Designing a minibinder for the APBB1IP PH domain

An exposed beta strand poses a chemical problem: its backbone offers hydrogen bonds, but a partner must also accommodate the side chains around it, here a mix of tyrosine rings and charged groups. The target is the PH domain of human amyloid beta A4 precursor protein-binding family B member 1-interacting protein (APBB1IP).

Target sequence: VPELEGALYLKEDGKKSWKRRYFLLRASGIYYVPKGKTKTSRDLACFIQFENVNIYYGTQHKMKYKAPTDYCFVLKHPQIQKESQYIKYLCCDDTRTLNQWVMGIRIAKY

Starting binder, 89 residues long: SRRSMREILDEMVSLLEAEAKRASPSNARAIREAIRLLRSPSGERVVILVSPDGRAEFEKDDGGFIEVLVDLDISRRMIELVKEAIENQ

Predicted starting complex, target first:
């Protein structure tokens, strides 16, 4: 699994607002550094586990969800709920970063 | 020059039509619904999600999703179309 980390824009659940968050890719999922800790902390918190999650390239997130960039990917639990809390919308600053994250997640999952 | 969004969606529909020929009855029904949505006047605004593992989802205006399954070669081509659509936004 590639050692990938960096800032992504995360859509706030139920809102058309996005916030910049620092994420770390691991074999089992995406993690973040809890508030009040440093990124070197071994107390990483889980953002999402890859088990039972599909990764998607997606369109129109700028128009529909006011994404700050067009370079969006989506993590979605298959068919459990229609609630937006089960769909994570993320976007990157450019195509290269988008491909790095999608490819890294694919490697971790498959 | 870049292709228009409508031209991109027309190829997406062609890929879906190809999948429908081999799909189960329930998947074929979902594919026809997705095609209808993409051909509608609002088709260019449809949120399209494509997974490398052969899933595509089309978000309706009410927030529901039409989920279809596609062959992996088709999903790879659909991902290229999504990337092209992103460049057209």
């Amino acid at each position: 699994v590639p050692e990938l980390e960096g800032a992504l824009y995360l859509k706030e659940d139920g809102k058309k607002s996005w916030k910049r968050r620092y994420f770390l890719l691991r074999a089992s999922g995406i993690y973040y550094v809890p508030k009040g800790k440093t990124k070197t902390s071994r107390d990483l918190a889980c953002f999402i586990q890859f088990e039972n999650v599909n990764i998607y390239y997606g369109t129109q997130h700028k128009m529909k969800y006011k994404a700050p960039t067009d370079y969006c990917f989506v993590l979605k639990h298959p068919q459990i709920q229609k609630e937006s809390q089960y769909i994570k919308y993320l976007c990157c600053d450019d195509t290269r970063t988008l491909n790095q994250w999608v490819m890294g997640i694919r490697i971790a999952k498959y | 020059s870049r292709r228009s969004m409508r031209e991109i969606l027309d190829e997406m529909v062609s890929l879906l039509e190809a999948e429908a020929k081999r799909a189960s009855p329930s998947n074929a029904r979902a594919i026809r619904e997705a095609i209808r949505l993409l051909r509608s006047p609002s088709g260019e605004r449809v949120v399209i999600l494509v997974s490398p593992d052969g899933r595509a989802e089309f978000e309706k205006d009410d927030g529901g999703f039409i989920e279809v399954l596609v062959d992996l070669d088709i999903s790879r081509r659909m991902i290229e179309l999504v990337k092209e659509a992103i460049e057209n936004q």

The binder's first strand pairs with the target's backbone at Y57 and T59. Its second strand lies over target Y56 and K76, and its third helix covers target Y57, D70 and Y71. All structures and effects on binding here are computed rather than measured, so they may be mistaken.

What does P to E at position 52 do? Predicted binding is stronger, and this candidate becomes the current lead. In the loop after the binder's first strand, proline rests against target R106; glutamate keeps that contact and adds a salt bridge. The benefit could come from the charge, or simply from freeing the loop of proline's rigid ring.

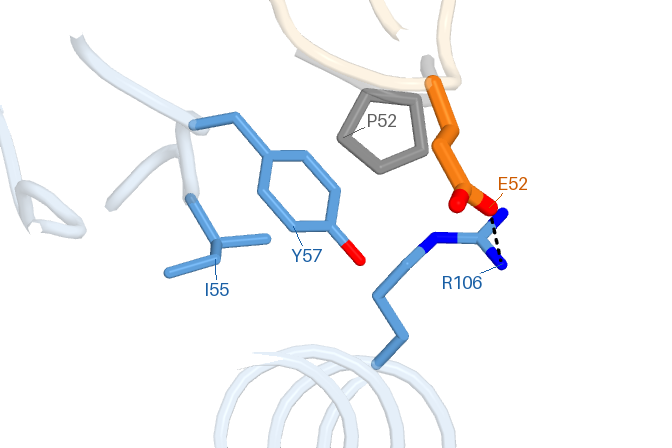
P to E at binder position 52, with the old side chain in gray, the new one in orange, and target I55, Y57 and R106 in blue. Only one of the repeated predictions is pictured each time, with dashes for its possible hydrogen bonds; the text follows the consensus of the predictions, so the two can differ.

What follows from E to P at position 67 together with Q to N at position 89? The candidate ranks better, and both replacements carry forward. Position 67, in the third strand, has no lasting target contact before or after, while the shorter amide at the binder's end largely withdraws from target D70. Elsewhere, binder F65 gains contact with target Q81. This comparison alone cannot divide the credit.

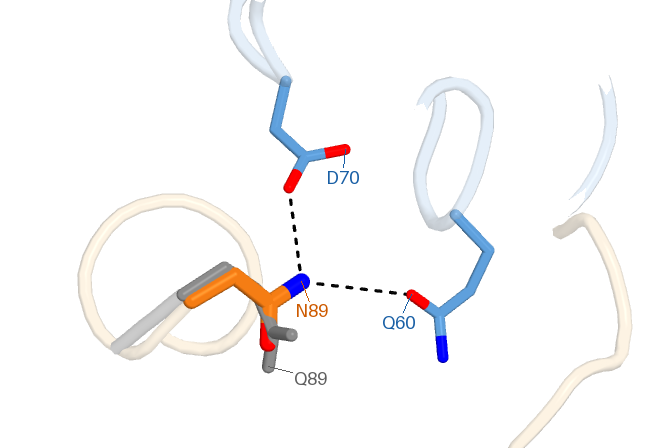
Q to N at binder position 89, with target Q60 and D70.

And N to Q at position 89, restoring the original residue? The replacement is predicted to be neutral, so the current lead keeps N89. Glutamine settles against target D70 again without evident benefit. This points to binder P67 as the source of the previous gain, perhaps through backbone shape.

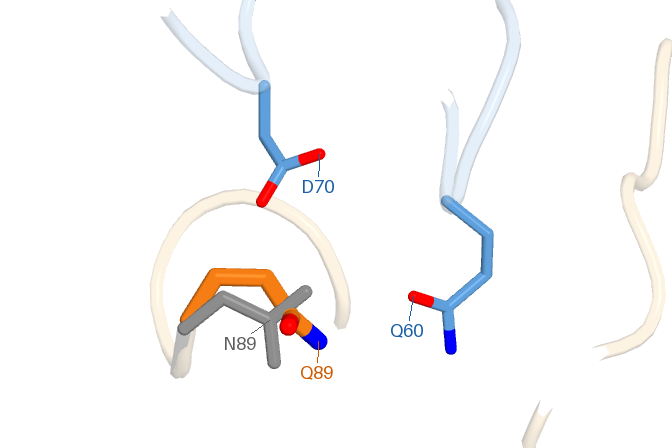
N to Q at binder position 89, with target Q60 and D70.

How do R to T at position 55 and E to A at position 57 fare? The pair ranks slightly worse and is dropped. Both sit in the second strand, where either residue at 55 only grazes the target. Binder E57, however, lies against target Y56 and K76, with a hydrogen bond to the first and a salt bridge to the second. Alanine loses all of this, which may explain the small decline.

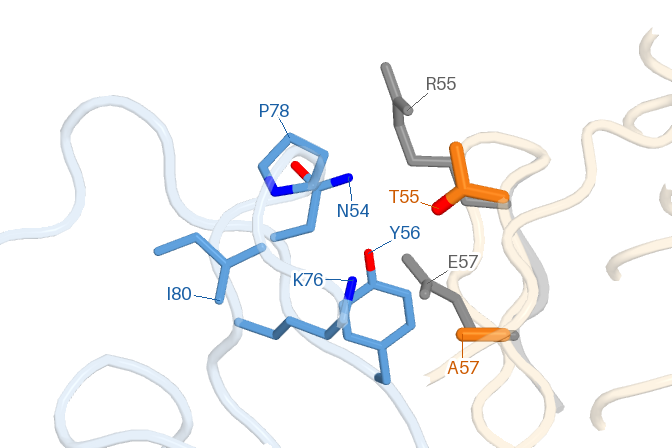
R to T at binder position 55 and E to A at position 57, with target N54, Y56, K76 and P78.

What about E to W at both positions 52 and 59? This candidate is expected to be a weaker binder and is set aside. Binder W52 touches target R106 without the salt bridge. In the second strand, position 59 trades a hydrogen bond to target Y65 for contact with target K82, E83 and I87. The bulky rings may suit these charged surroundings poorly, though either could be responsible.

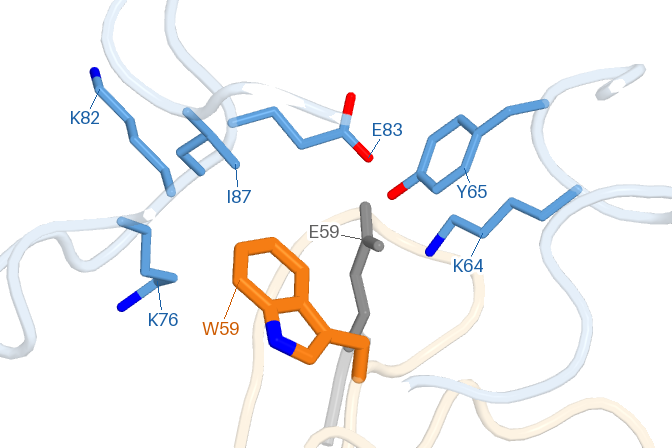
E to W at binder position 59, with target Y65, K82, E83 and I87.

How does the first strand respond to S to Y at position 51? Predicted binding is far weaker, so serine stays. Serine tucks against target Y56, whereas tyrosine also reaches target N54 and I55 and hydrogen bonds to target Y110. Meanwhile the third helix loses contacts with target N99 and D70, suggesting that making room for the ring shifts the binder.

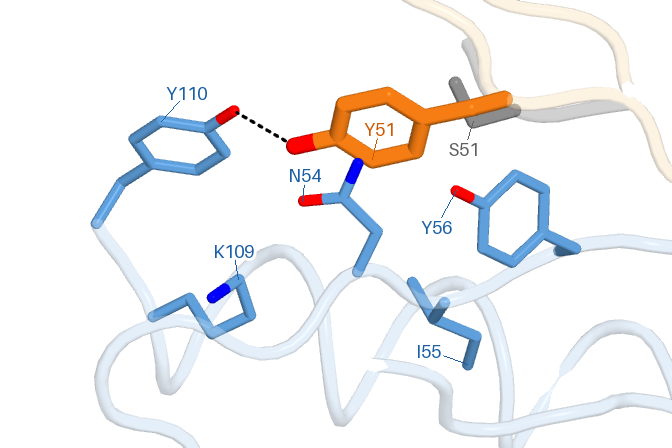
S to Y at binder position 51, with target N54, I55, Y56 and Y110.

What comes of R to Y at position 45? The replacement is predicted to be deleterious and is not kept. Either side chain in this loop leans on target M63, so the local contacts offer little explanation. Farther away, binder K83 loses its hydrogen bond to target N99.

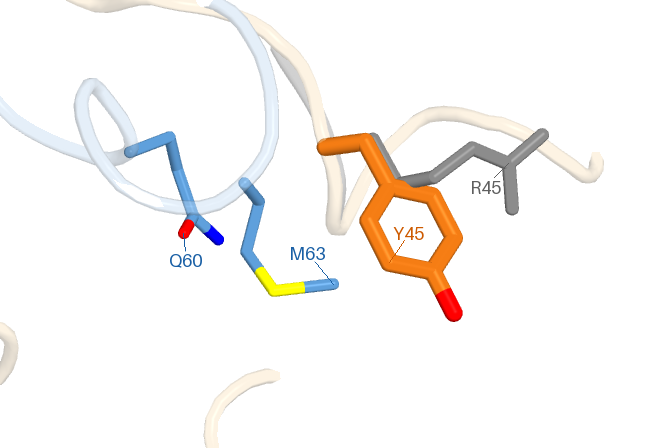
R to Y at binder position 45, with target Q60 and M63.

Does I to M at position 79 matter? The candidate is predicted to bind more weakly, and isoleucine remains. Both residues meet target Y57 from the third helix, but with methionine that helix loses contacts with target N99 and D70. The branched, less flexible isoleucine may seat it more firmly.

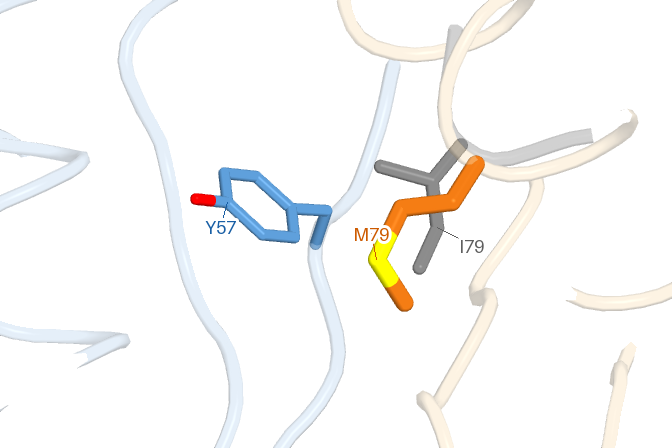
I to M at binder position 79, with target Y57.

What if M to T at position 5 accompanies E to W at position 52? The combination ranks worse and is discarded. Threonine gives up the first helix's faint contact with target Q60. Tryptophan lies against target Y57 and R106 but cannot form the salt bridge, and the bond from binder K83 to target N99 disappears. Both candidates carrying W52 so far fall behind, which casts suspicion on its bulk without isolating it.

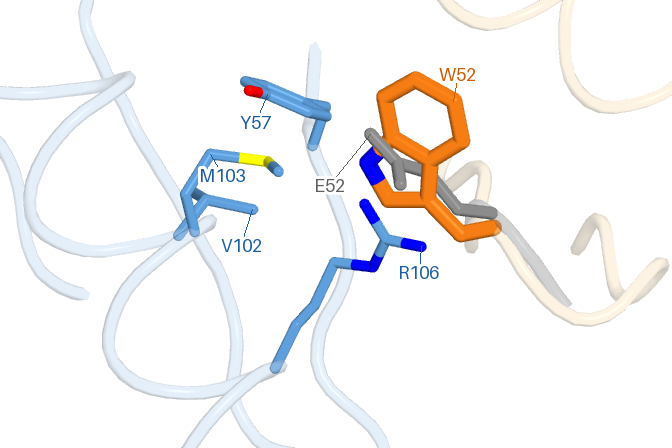
E to W at binder position 52, with target Y57, V102, M103 and R106.

What is the effect of D to E at position 53? Predicted binding is about the same, and the current lead stands. Aspartate in this loop only brushes target N54 and Y110, while the longer glutamate rests on that tyrosine and forms a salt bridge with target R106. The new attraction may merely offset the cost of ordering a flexible, hydrated side chain.

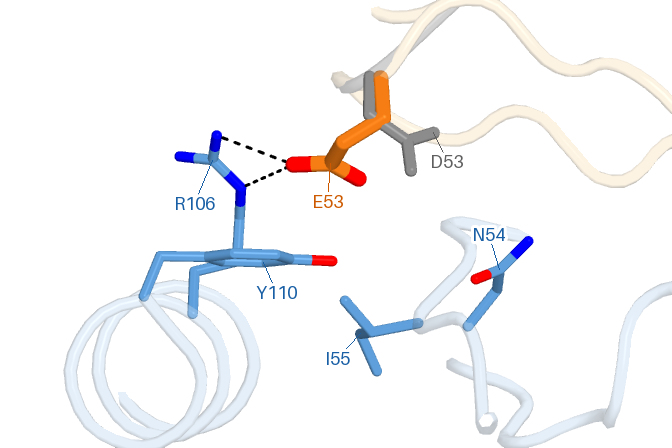
D to E at binder position 53, with target N54, R106 and Y110.

How does I to Q at position 86 compare? It is predicted to be beneficial, and this candidate becomes the current lead. Near the end of the third helix, glutamine preserves isoleucine's contacts with target D70 and Y71 and adds hydrogen bonds to the backbone of target G58 and D70. Its amide probably satisfies polar groups that a hydrocarbon can only cover.

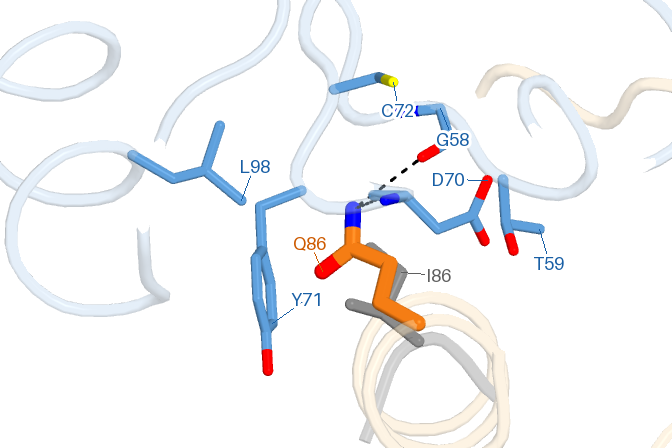
I to Q at binder position 86, with target G58, T59, D70 and Y71.

What happens with E to I at position 57 plus E to Y at position 87? The pair ranks about level with the current lead and is not adopted. Isoleucine still covers target Y56 and K76, without glutamate's polar bonds. In the third helix, tyrosine gives up hydrogen bonds to target Y71 and T95 and only skims the former. Unless opposing effects cancel, these bonds seem dispensable.

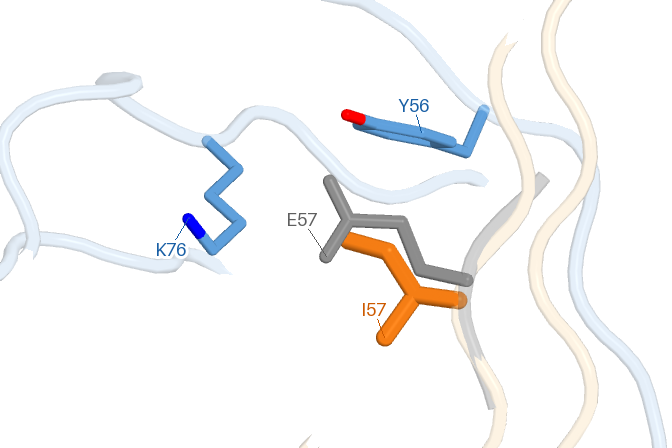
E to I at binder position 57, with target Y56 and K76.

Where does E to L at position 52 leave the design? The replacement is predicted to be neutral, and glutamate stays. Leucine keeps contact with target Y57 and R106 while losing the hydrogen bond and salt bridge to them. Fit therefore seems to matter more here than charge.

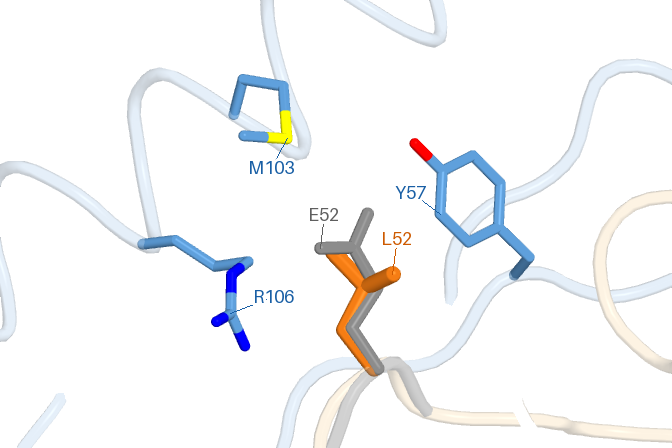
E to L at binder position 52, with target Y57, M103 and R106.

What does V to L at position 50 change? Predicted binding is slightly weaker, so valine is retained. This first-strand residue keeps its backbone hydrogen bond to target Y57, although binder V82 loses contact with target G58. Valine's greater preference for strands may account for the difference.

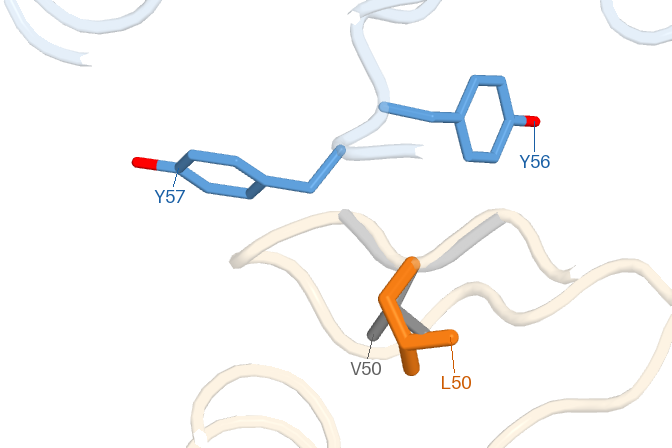
V to L at binder position 50, with target Y56 and Y57.

The best design overall carries P to E at position 52, E to P at position 67, I to Q at position 86 and Q to N at position 89. It ranks far better than the start, and its interface is predicted with confidence.

Final sequence: SRRSMREILDEMVSLLEAEAKRASPSNARAIREAIRLLRSPSGERVVILVSEDGRAEFEKDDGGFIPVLVDLDISRRMIELVKEAQENN

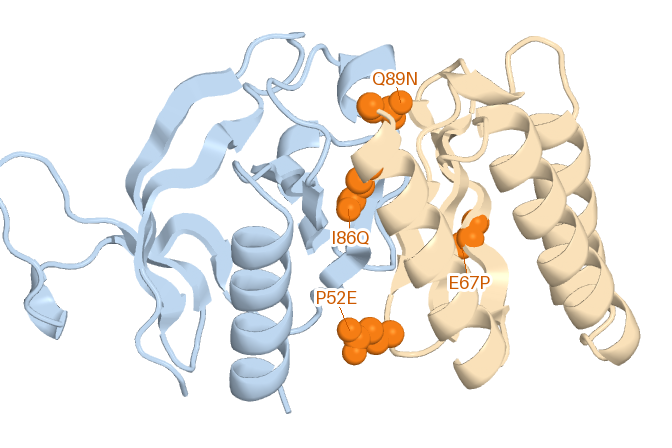
The final complex, with the target in pale blue, the binder in pale orange and side chains that differ from the start as orange spheres.

For this target, the predictions favor a binder whose I48 and V50 pair with the backbone of target T59 and Y57, with a small residue at binder position 51 and isoleucine at 79. They favor glutamate or leucine at binder position 52, beside target R106, and glutamine at binder position 86 to reach the target's backbone. Less directly, they support proline at binder position 67 and a side chain at 57 large enough to cover target Y56 and K76.

The predictions disfavor tyrosine at binder position 51 most of all, then tyrosine at 45, methionine at 79, possibly tryptophan at 52 or 59, and, mildly, leucine at 50. Every candidate that loses the hydrogen bond from binder K83 to target N99 ranks worse, so new contacts appear most useful when they leave the third helix in place.